# Nanobody variants against a barrier-to-autointegration factor-like protein

The target was the barrier-to-autointegration factor-like protein of Cololabis saira.

Target sequence: MADDTKKHRAFVAELMWSKPVTALPGIGEKKLGKNLRTQGFTRASAVLGHFVQMGRDPEKFKKWLKDDIRAKIHQADLCTRALVEWCDAFL

Starting nanobody, numbered sequentially along the chain: QVQLVESGGGLVQAEGSLRLSCLVSGDISNALALGWYRQAPGKQREFVARIFPKGITEYADSVRGRFTISKDNSKKTLYLQMGSLQPEDTAVYYCRLESLYDYWGQGTQVTVSS

Modelled complex:
């Protein structure tokens, strides 16, 4: 809970270009980070690029996280909210 | 599909100024940012500056205050205004489109003589 809020603020406020996928809110090292890397996503910016490629559609992106990356609903919500906020600020 | 072509490099005296241009062609609607990177002989390519679609900019500490990144969307051109140039700024400068699939230009040589 507190870690998720701190992680969210760090993600939307900081330079992310070299950060691993585990910098994304809701994405831990053991399961989701590993799954993302298996799918070819090693950096947080690559996942953000994928979100943008999907048209910045939160529902499509959450579905992809749940179906392909095996995120739980809460994890998908956390990650997607951070990407939406980042895009609103920078794009 | 996306092409990036740098120009404006050359030889310049220390404390001089130079403006680099990068002509962007193709569909960049999914771009996260446009940026400049540089690579000096024997060194790894390093970040110089980037600009986001909403105009927010980021700079490497080594160039902050001396370099200005900008863009002209109507001309599809990214610029790097370089001032107070020093010999350590000598490098090949690369334009980059940052997206899911990164695109790079061929580079333009900047040489700063003392």
């Amino acid at each position: 809970m507190a870690d998720d809020t701190k992680k969210h603020r760090a993600f939307v406020a900081e330079l992310m270009w070299s950060k691993p996928v585990t910098a994304l809110p809701g994405i831990g090292e053991k399961k989701l980070g590993k799954n993302l890397r298996t799918q070819g996503f090693t950096r947080a910016s690559a996942v953000l690029g994928h979100f943008v490629q999907m048209g910045r559609d939160p529902e499509k992106f959450k579905k992809w996280l749940k179906d392909d990356i095996r995120a739980k609903i809460h994890q998908a919500d956390l990650c997607t909210r951070a990407l939406v906020e980042w895009c609103d600020a920078f794009l | 599909q996306v092409q990036l072509v740098e120009s404006g490099g050359g030889l310049v005296q220390a404390e001089g100024s130079l403006r680099l241009s990068c002509l962007v062609s193709g569909d960049i609607s999914n771009a996260l940012a446009l940026g400049w990177y540089r690579q000096a002989p024997g060194k790894q390519r390093e970040f110089v500056a980037r600009i986001f679609p909403k105009g927010i900019t980021e700079y490497a500490d080594s160039v902050r205050g001396r370099f200005t990144i900008s863009k002209d969307n109507s001309k599809k051109t990214l610029y790097l205004q370089m001032g107070s140039l020093q010999p350590e700024d000598t490098a090949v400068y690369y334009c980059r489109l940052e997206s899911l699939y990164d695109y790079w230009g061929q580079g333009t040589q900047v040489t700063v003589s003392s």

Every structure and binding outcome described here was predicted by computation, and none was measured.

## 1. L32I

L32, in the binder's CDR1, lay against target W17, L48, G49 and V52. The L32I form was predicted to perform worse than the baseline (the best design so far, here the starting nanobody). I32 kept target W17 and L48 and reached W86, but lost G49 and V52. Branching closer to the backbone probably made it a poorer fit for this stretch of helix.

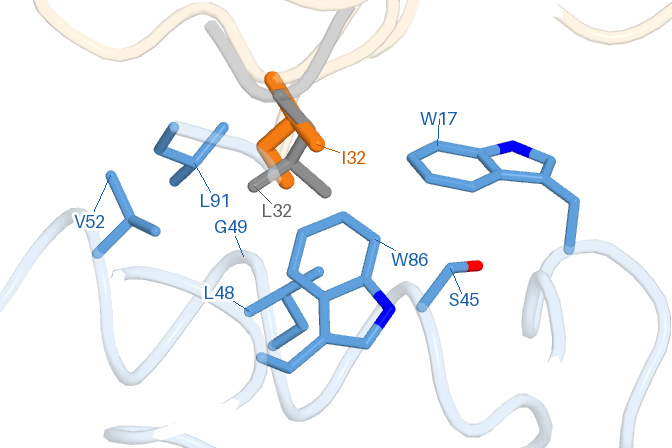
L32I near target W17, L48, G49 and V52, with the old side chain in gray, the new one in orange and target residues in blue. In every panel, a dashed line is a polar contact in that particular model; the text counts only contacts that most of the models share.

## 2. L32Y+K54I

The L32 mutation was paired with one in CDR2, where K54 hydrogen-bonded to the backbone of target D88, made a backbone-to-backbone bond with F90, and touched F90 and L91. Together they greatly weakened the predicted interaction. No reliable binding pose emerged. Crowding by tyrosine or loss of the lysine's polar group could have been responsible, and this variant could not separate them.

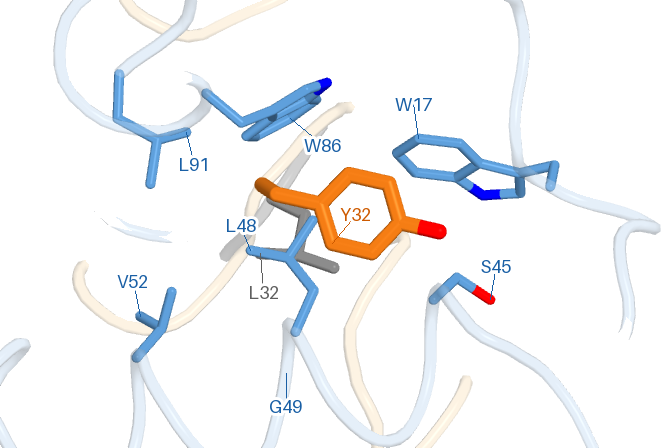
L32Y laid onto the baseline pose, near target W17, L48, G49 and V52.

## 3. F52L

F52, in CDR2, contacted target W17, W86 and F90. Introducing F52L increased the predicted affinity, and the mutation entered the baseline. L52 kept all three aromatic partners and added target L15, while binder N30 picked up target Q53. A smaller, more flexible hydrophobic side chain may have settled among the rings more easily than another ring could.

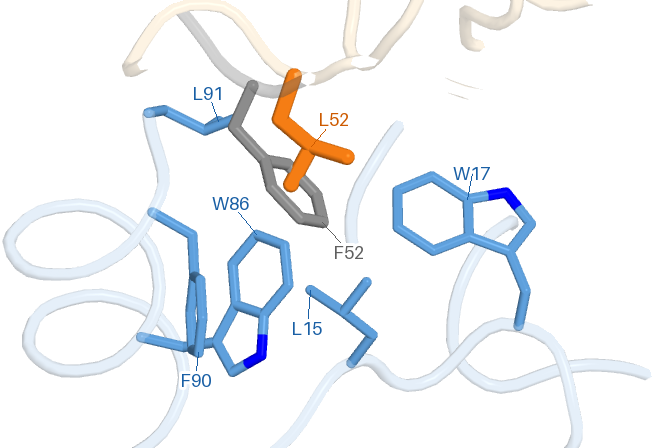
F52L with target L15, W17, W86, F90 and L91.

## 4. I56F+L100H

I56, in CDR2, touched target F90, and L100, in CDR3, rested on target G49, H50 and Q53. The double mutant outperformed the baseline in the predictions, and both mutations were carried forward.

F56 still touched target F90. H100 kept target H50 and Q53 but left G49, and binder N30 lost its contact with Q53. Histidine may have suited those polar neighbours better than leucine, but neither mutation could be credited alone.

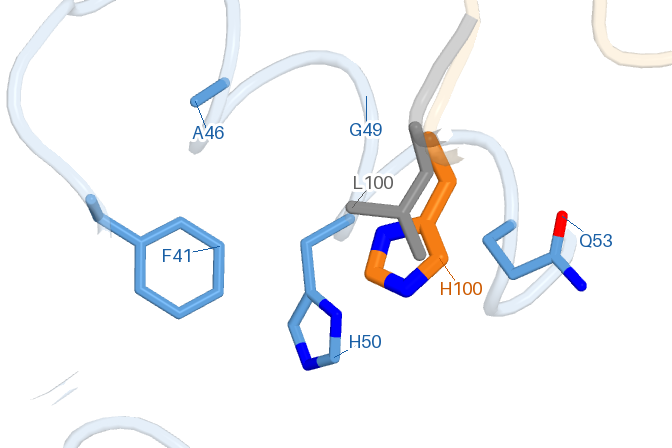
L100H beside target G49, H50 and Q53.

## 5. E58I

E58, at the end of CDR2, lay against target L15. The main finding for E58I was a large drop in predicted binding. I58 still touched that leucine, so the contacts did not explain the loss. The carboxylate may have mattered for solvation or for the binder's own structure.

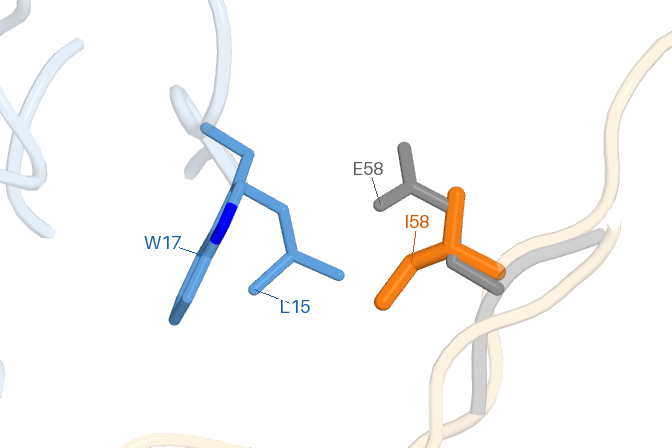
E58I near target L15 and W17.

## 6. F56S

The recently added F56 had target F90 as its only partner. Putting serine there raised the computed affinity, and S56 replaced F56 in the baseline. Serine kept the contact, and the backbone bond between binder K54 and target F90, seen in the starting design, reappeared. A small side chain may have let CDR2 sit more comfortably against the end of the target chain.

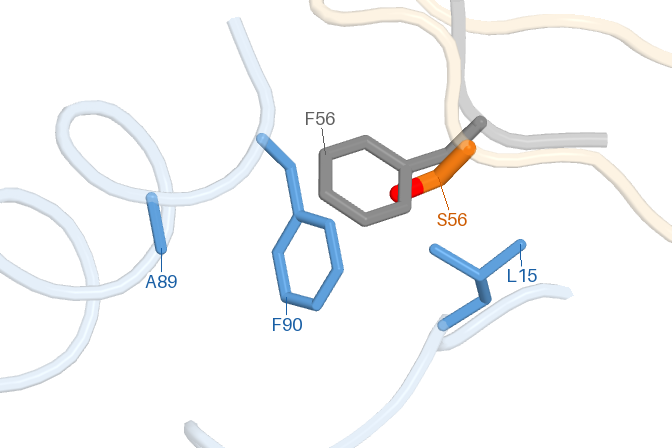
F56S near target L15, A89 and F90.

## 7. E98G

E98, in CDR3, both hydrogen-bonded to target W17 and packed against it. The E98G form fared far worse than the baseline in the predictions, and could not be placed on the target with confidence. Glycine removed the side chain behind both interactions and may also have loosened the loop.

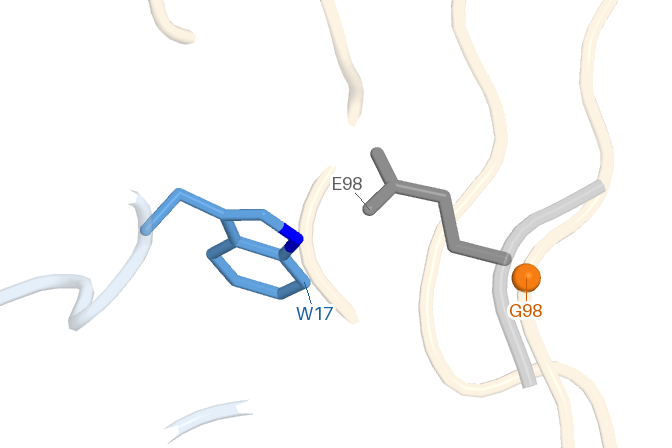
E98G laid onto the baseline pose, beside target W17.

## 8. N30L

N30, in CDR1, touched target V52. N30L left the predicted interaction about where it was, so the baseline kept N30. L30 made the same contact, and binder H100 gained a hydrogen bond to target Q53, without a net benefit. Position 30 probably lay at the rim, where polar and nonpolar side chains of this size served equally well.

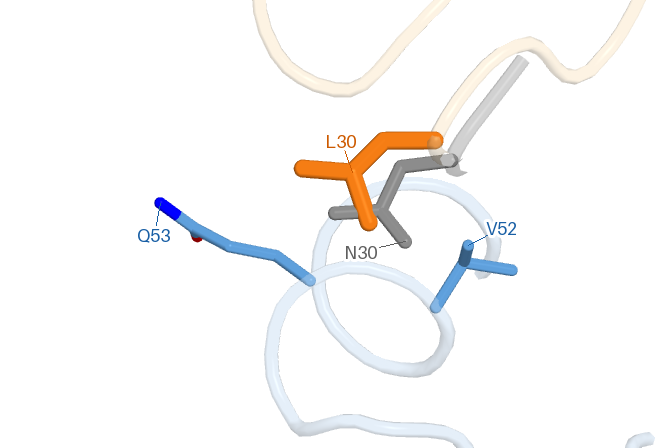
N30L near target V52 and Q53.

## 9. N30I+P53K

This variant changed N30, next to target V52, together with CDR2 residue P53, which contacted target L91. Introducing the pair sharply reduced the predicted affinity, and the model gave no dependable pose. Since leucine had been tolerated at position 30, losing the proline's hold on loop shape was a plausible cause. However, isoleucine branches differently, and neither mutation was tested alone.

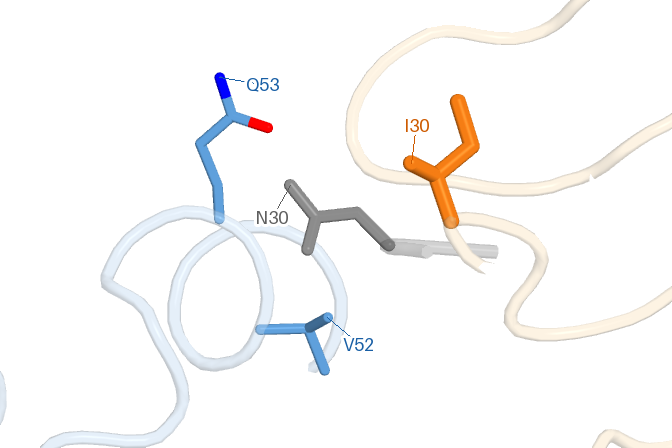
N30I laid onto the baseline pose, near target V52 and Q53.

## 10. K54A+E98W

K54 engaged target D88, F90 and L91, while E98 hydrogen-bonded to target W17. Against the target, the double mutant was predicted to do far worse than the baseline. Its binding position was left uncertain. Two hydrogen-bonding side chains were replaced at once, and tryptophan added bulk, so the loss could not be assigned to either site.

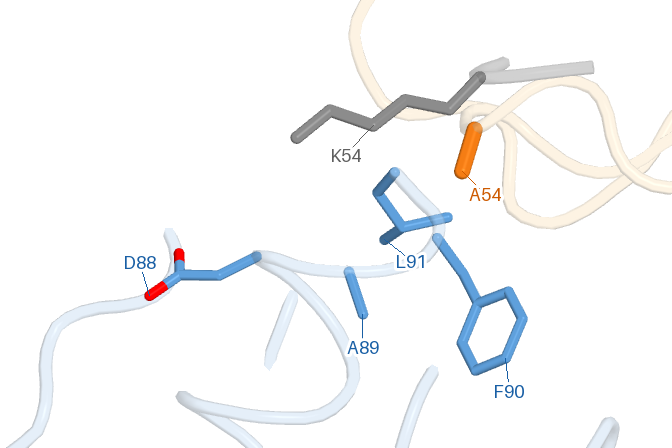
K54A laid onto the baseline pose, near target D88, A89, F90 and L91.

## 11. E58F

E58 shared target L15 with binder L52. The key result for E58F was a much weaker computed interaction. F58 touched that leucine, but L52 no longer did, and a new hydrogen bond from binder H100 to target Q53 did not compensate. The ring may have displaced L52, although the similar result with E58I pointed to loss of the glutamate as the common cause.

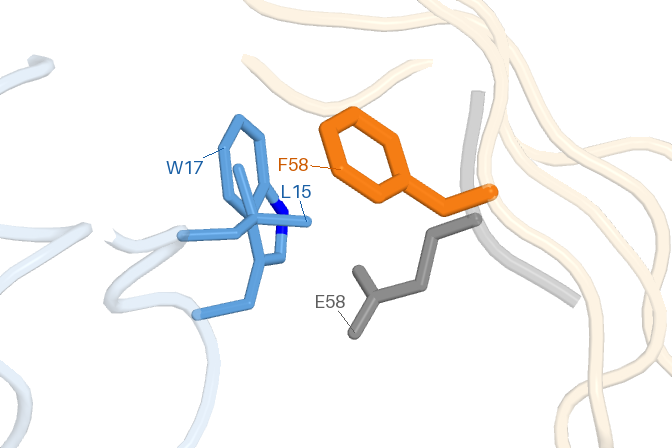
E58F near target L15 and W17.

## 12. S56I

S56 touched only target F90. Restoring the original isoleucine with S56I lowered the predicted affinity. I56 contacted both target F90 and L15, so the extra hydrophobic contact was not enough to pay off. Serine had now beaten both phenylalanine and isoleucine, suggesting a preference for a small or polar residue here.

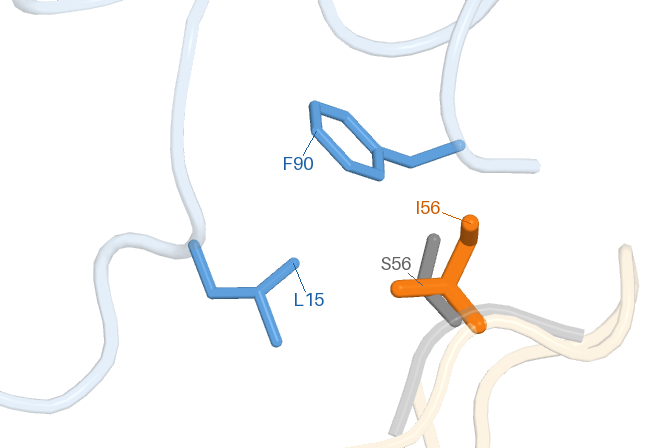
S56I with target L15 and F90.

## 13. E98M

E98 offered target W17 both packing and a hydrogen bond. The E98M form was predicted to perform far below the baseline. M98 preserved the packing but lost the bond. Because methionine is roughly as long as glutamate, this suggested that the carboxylate mattered, probably as an acceptor for the indole NH. That also fitted the glycine and tryptophan variants.

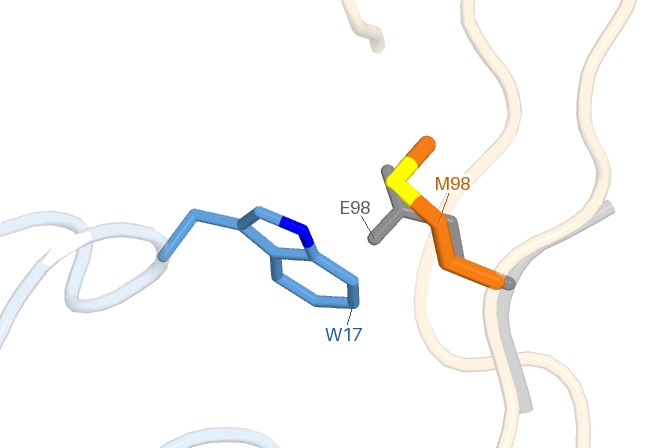
E98M beside target W17.

## 14. L32Y

L32, nestled against target W17, L48, G49 and V52, was now changed to tyrosine with no accompanying mutation. L32Y severely weakened the modelled interaction, and no trustworthy pose was found. The ring was probably too large for the space against the helix. This mutation alone might therefore have accounted for variant 2, though the baseline had since changed.

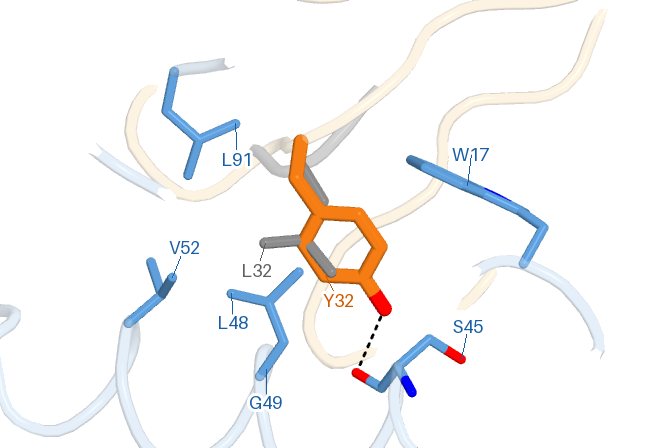
L32Y laid onto the baseline pose, among target W17, L48, G49 and V52.

## 15. K54A

K54, which bonded to the backbones of target D88 and F90 and touched F90 and L91, was mutated by itself. Introducing K54A greatly decreased the expected affinity. A54 retained the backbone bond and contact with target F90, but lost D88 and L91. Lysine apparently contributed both an amine that reached a backbone carbonyl and a long aliphatic stem for packing.

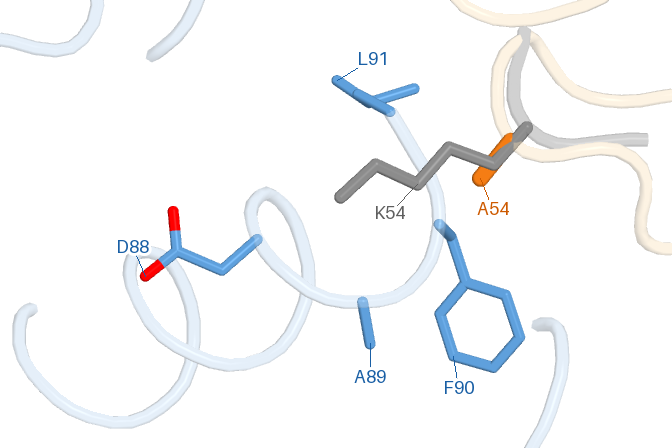
K54A near target D88, A89, F90 and L91.

## 16. R50Y

R50, at the start of the binder's CDR2, lay against target W17. In the predictions, the R50Y form did far worse than the baseline. Y50 kept target W17 and reached L15, but binder L52 and E58 both lost their contacts with L15. Tyrosine may have disturbed those neighbours, and it also removed any cation–π attraction between the arginine and the tryptophan.

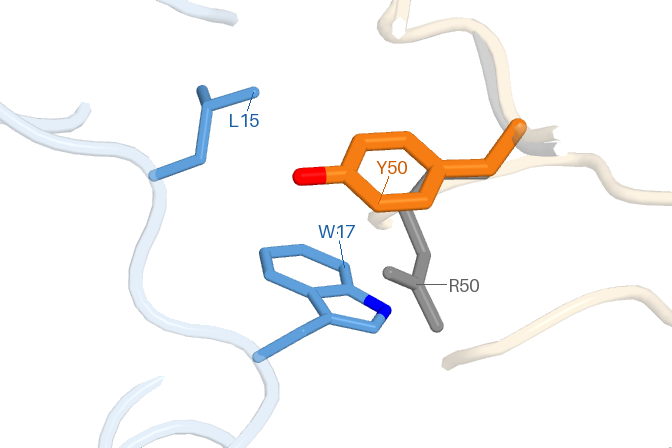
R50Y near target L15 and W17.

## The resulting design

The best design came from variant 6 and differed from the start by F52L+I56S+L100H. It was predicted to bind far better than the starting nanobody, and its interface was modelled with confidence.

Final sequence: QVQLVESGGGLVQAEGSLRLSCLVSGDISNALALGWYRQAPGKQREFVARILPKGSTEYADSVRGRFTISKDNSKKTLYLQMGSLQPEDTAVYYCRLESHYDYWGQGTQVTVSS

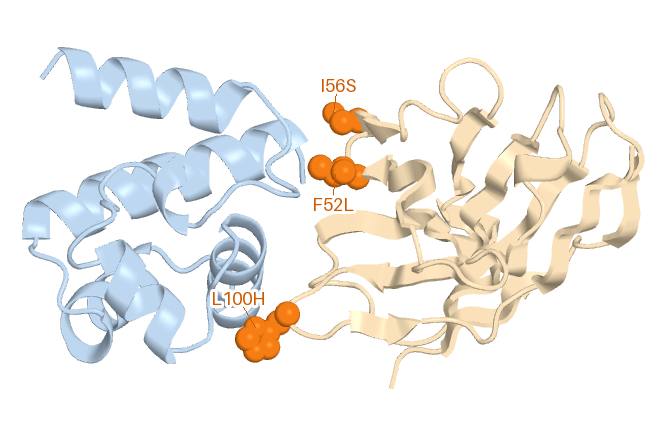
The final complex, with the target in pale blue, the binder in pale orange and the side chains that differ from the start as orange spheres.

## What the predictions favored

The predicted interface centred on target W17, surrounded by binder L32, A33, R50, L52 and E98. The predictions favored leucine at 32 against the target helix, leucine at 52 among the aromatic residues, arginine at 50, and a hydrogen-bonding glutamate at 98. Toward the target's C-terminus, they favored lysine at 54 and a small, polar serine at 56. Glutamate was preferred at 58, even beside the hydrophobic target L15.

Position 30 accepted asparagine or leucine. The evidence for keeping P53, and for H100 beside target Q53, came only from paired mutations.

The changes to avoid, by these predictions, were isoleucine or tyrosine at 32, bulky hydrophobic residues at 56, and replacement of the charged side chains at 50, 54, 58 and 98. The models favored well-fitted aliphatic side chains with the polar groups preserved over simply adding hydrophobic surface.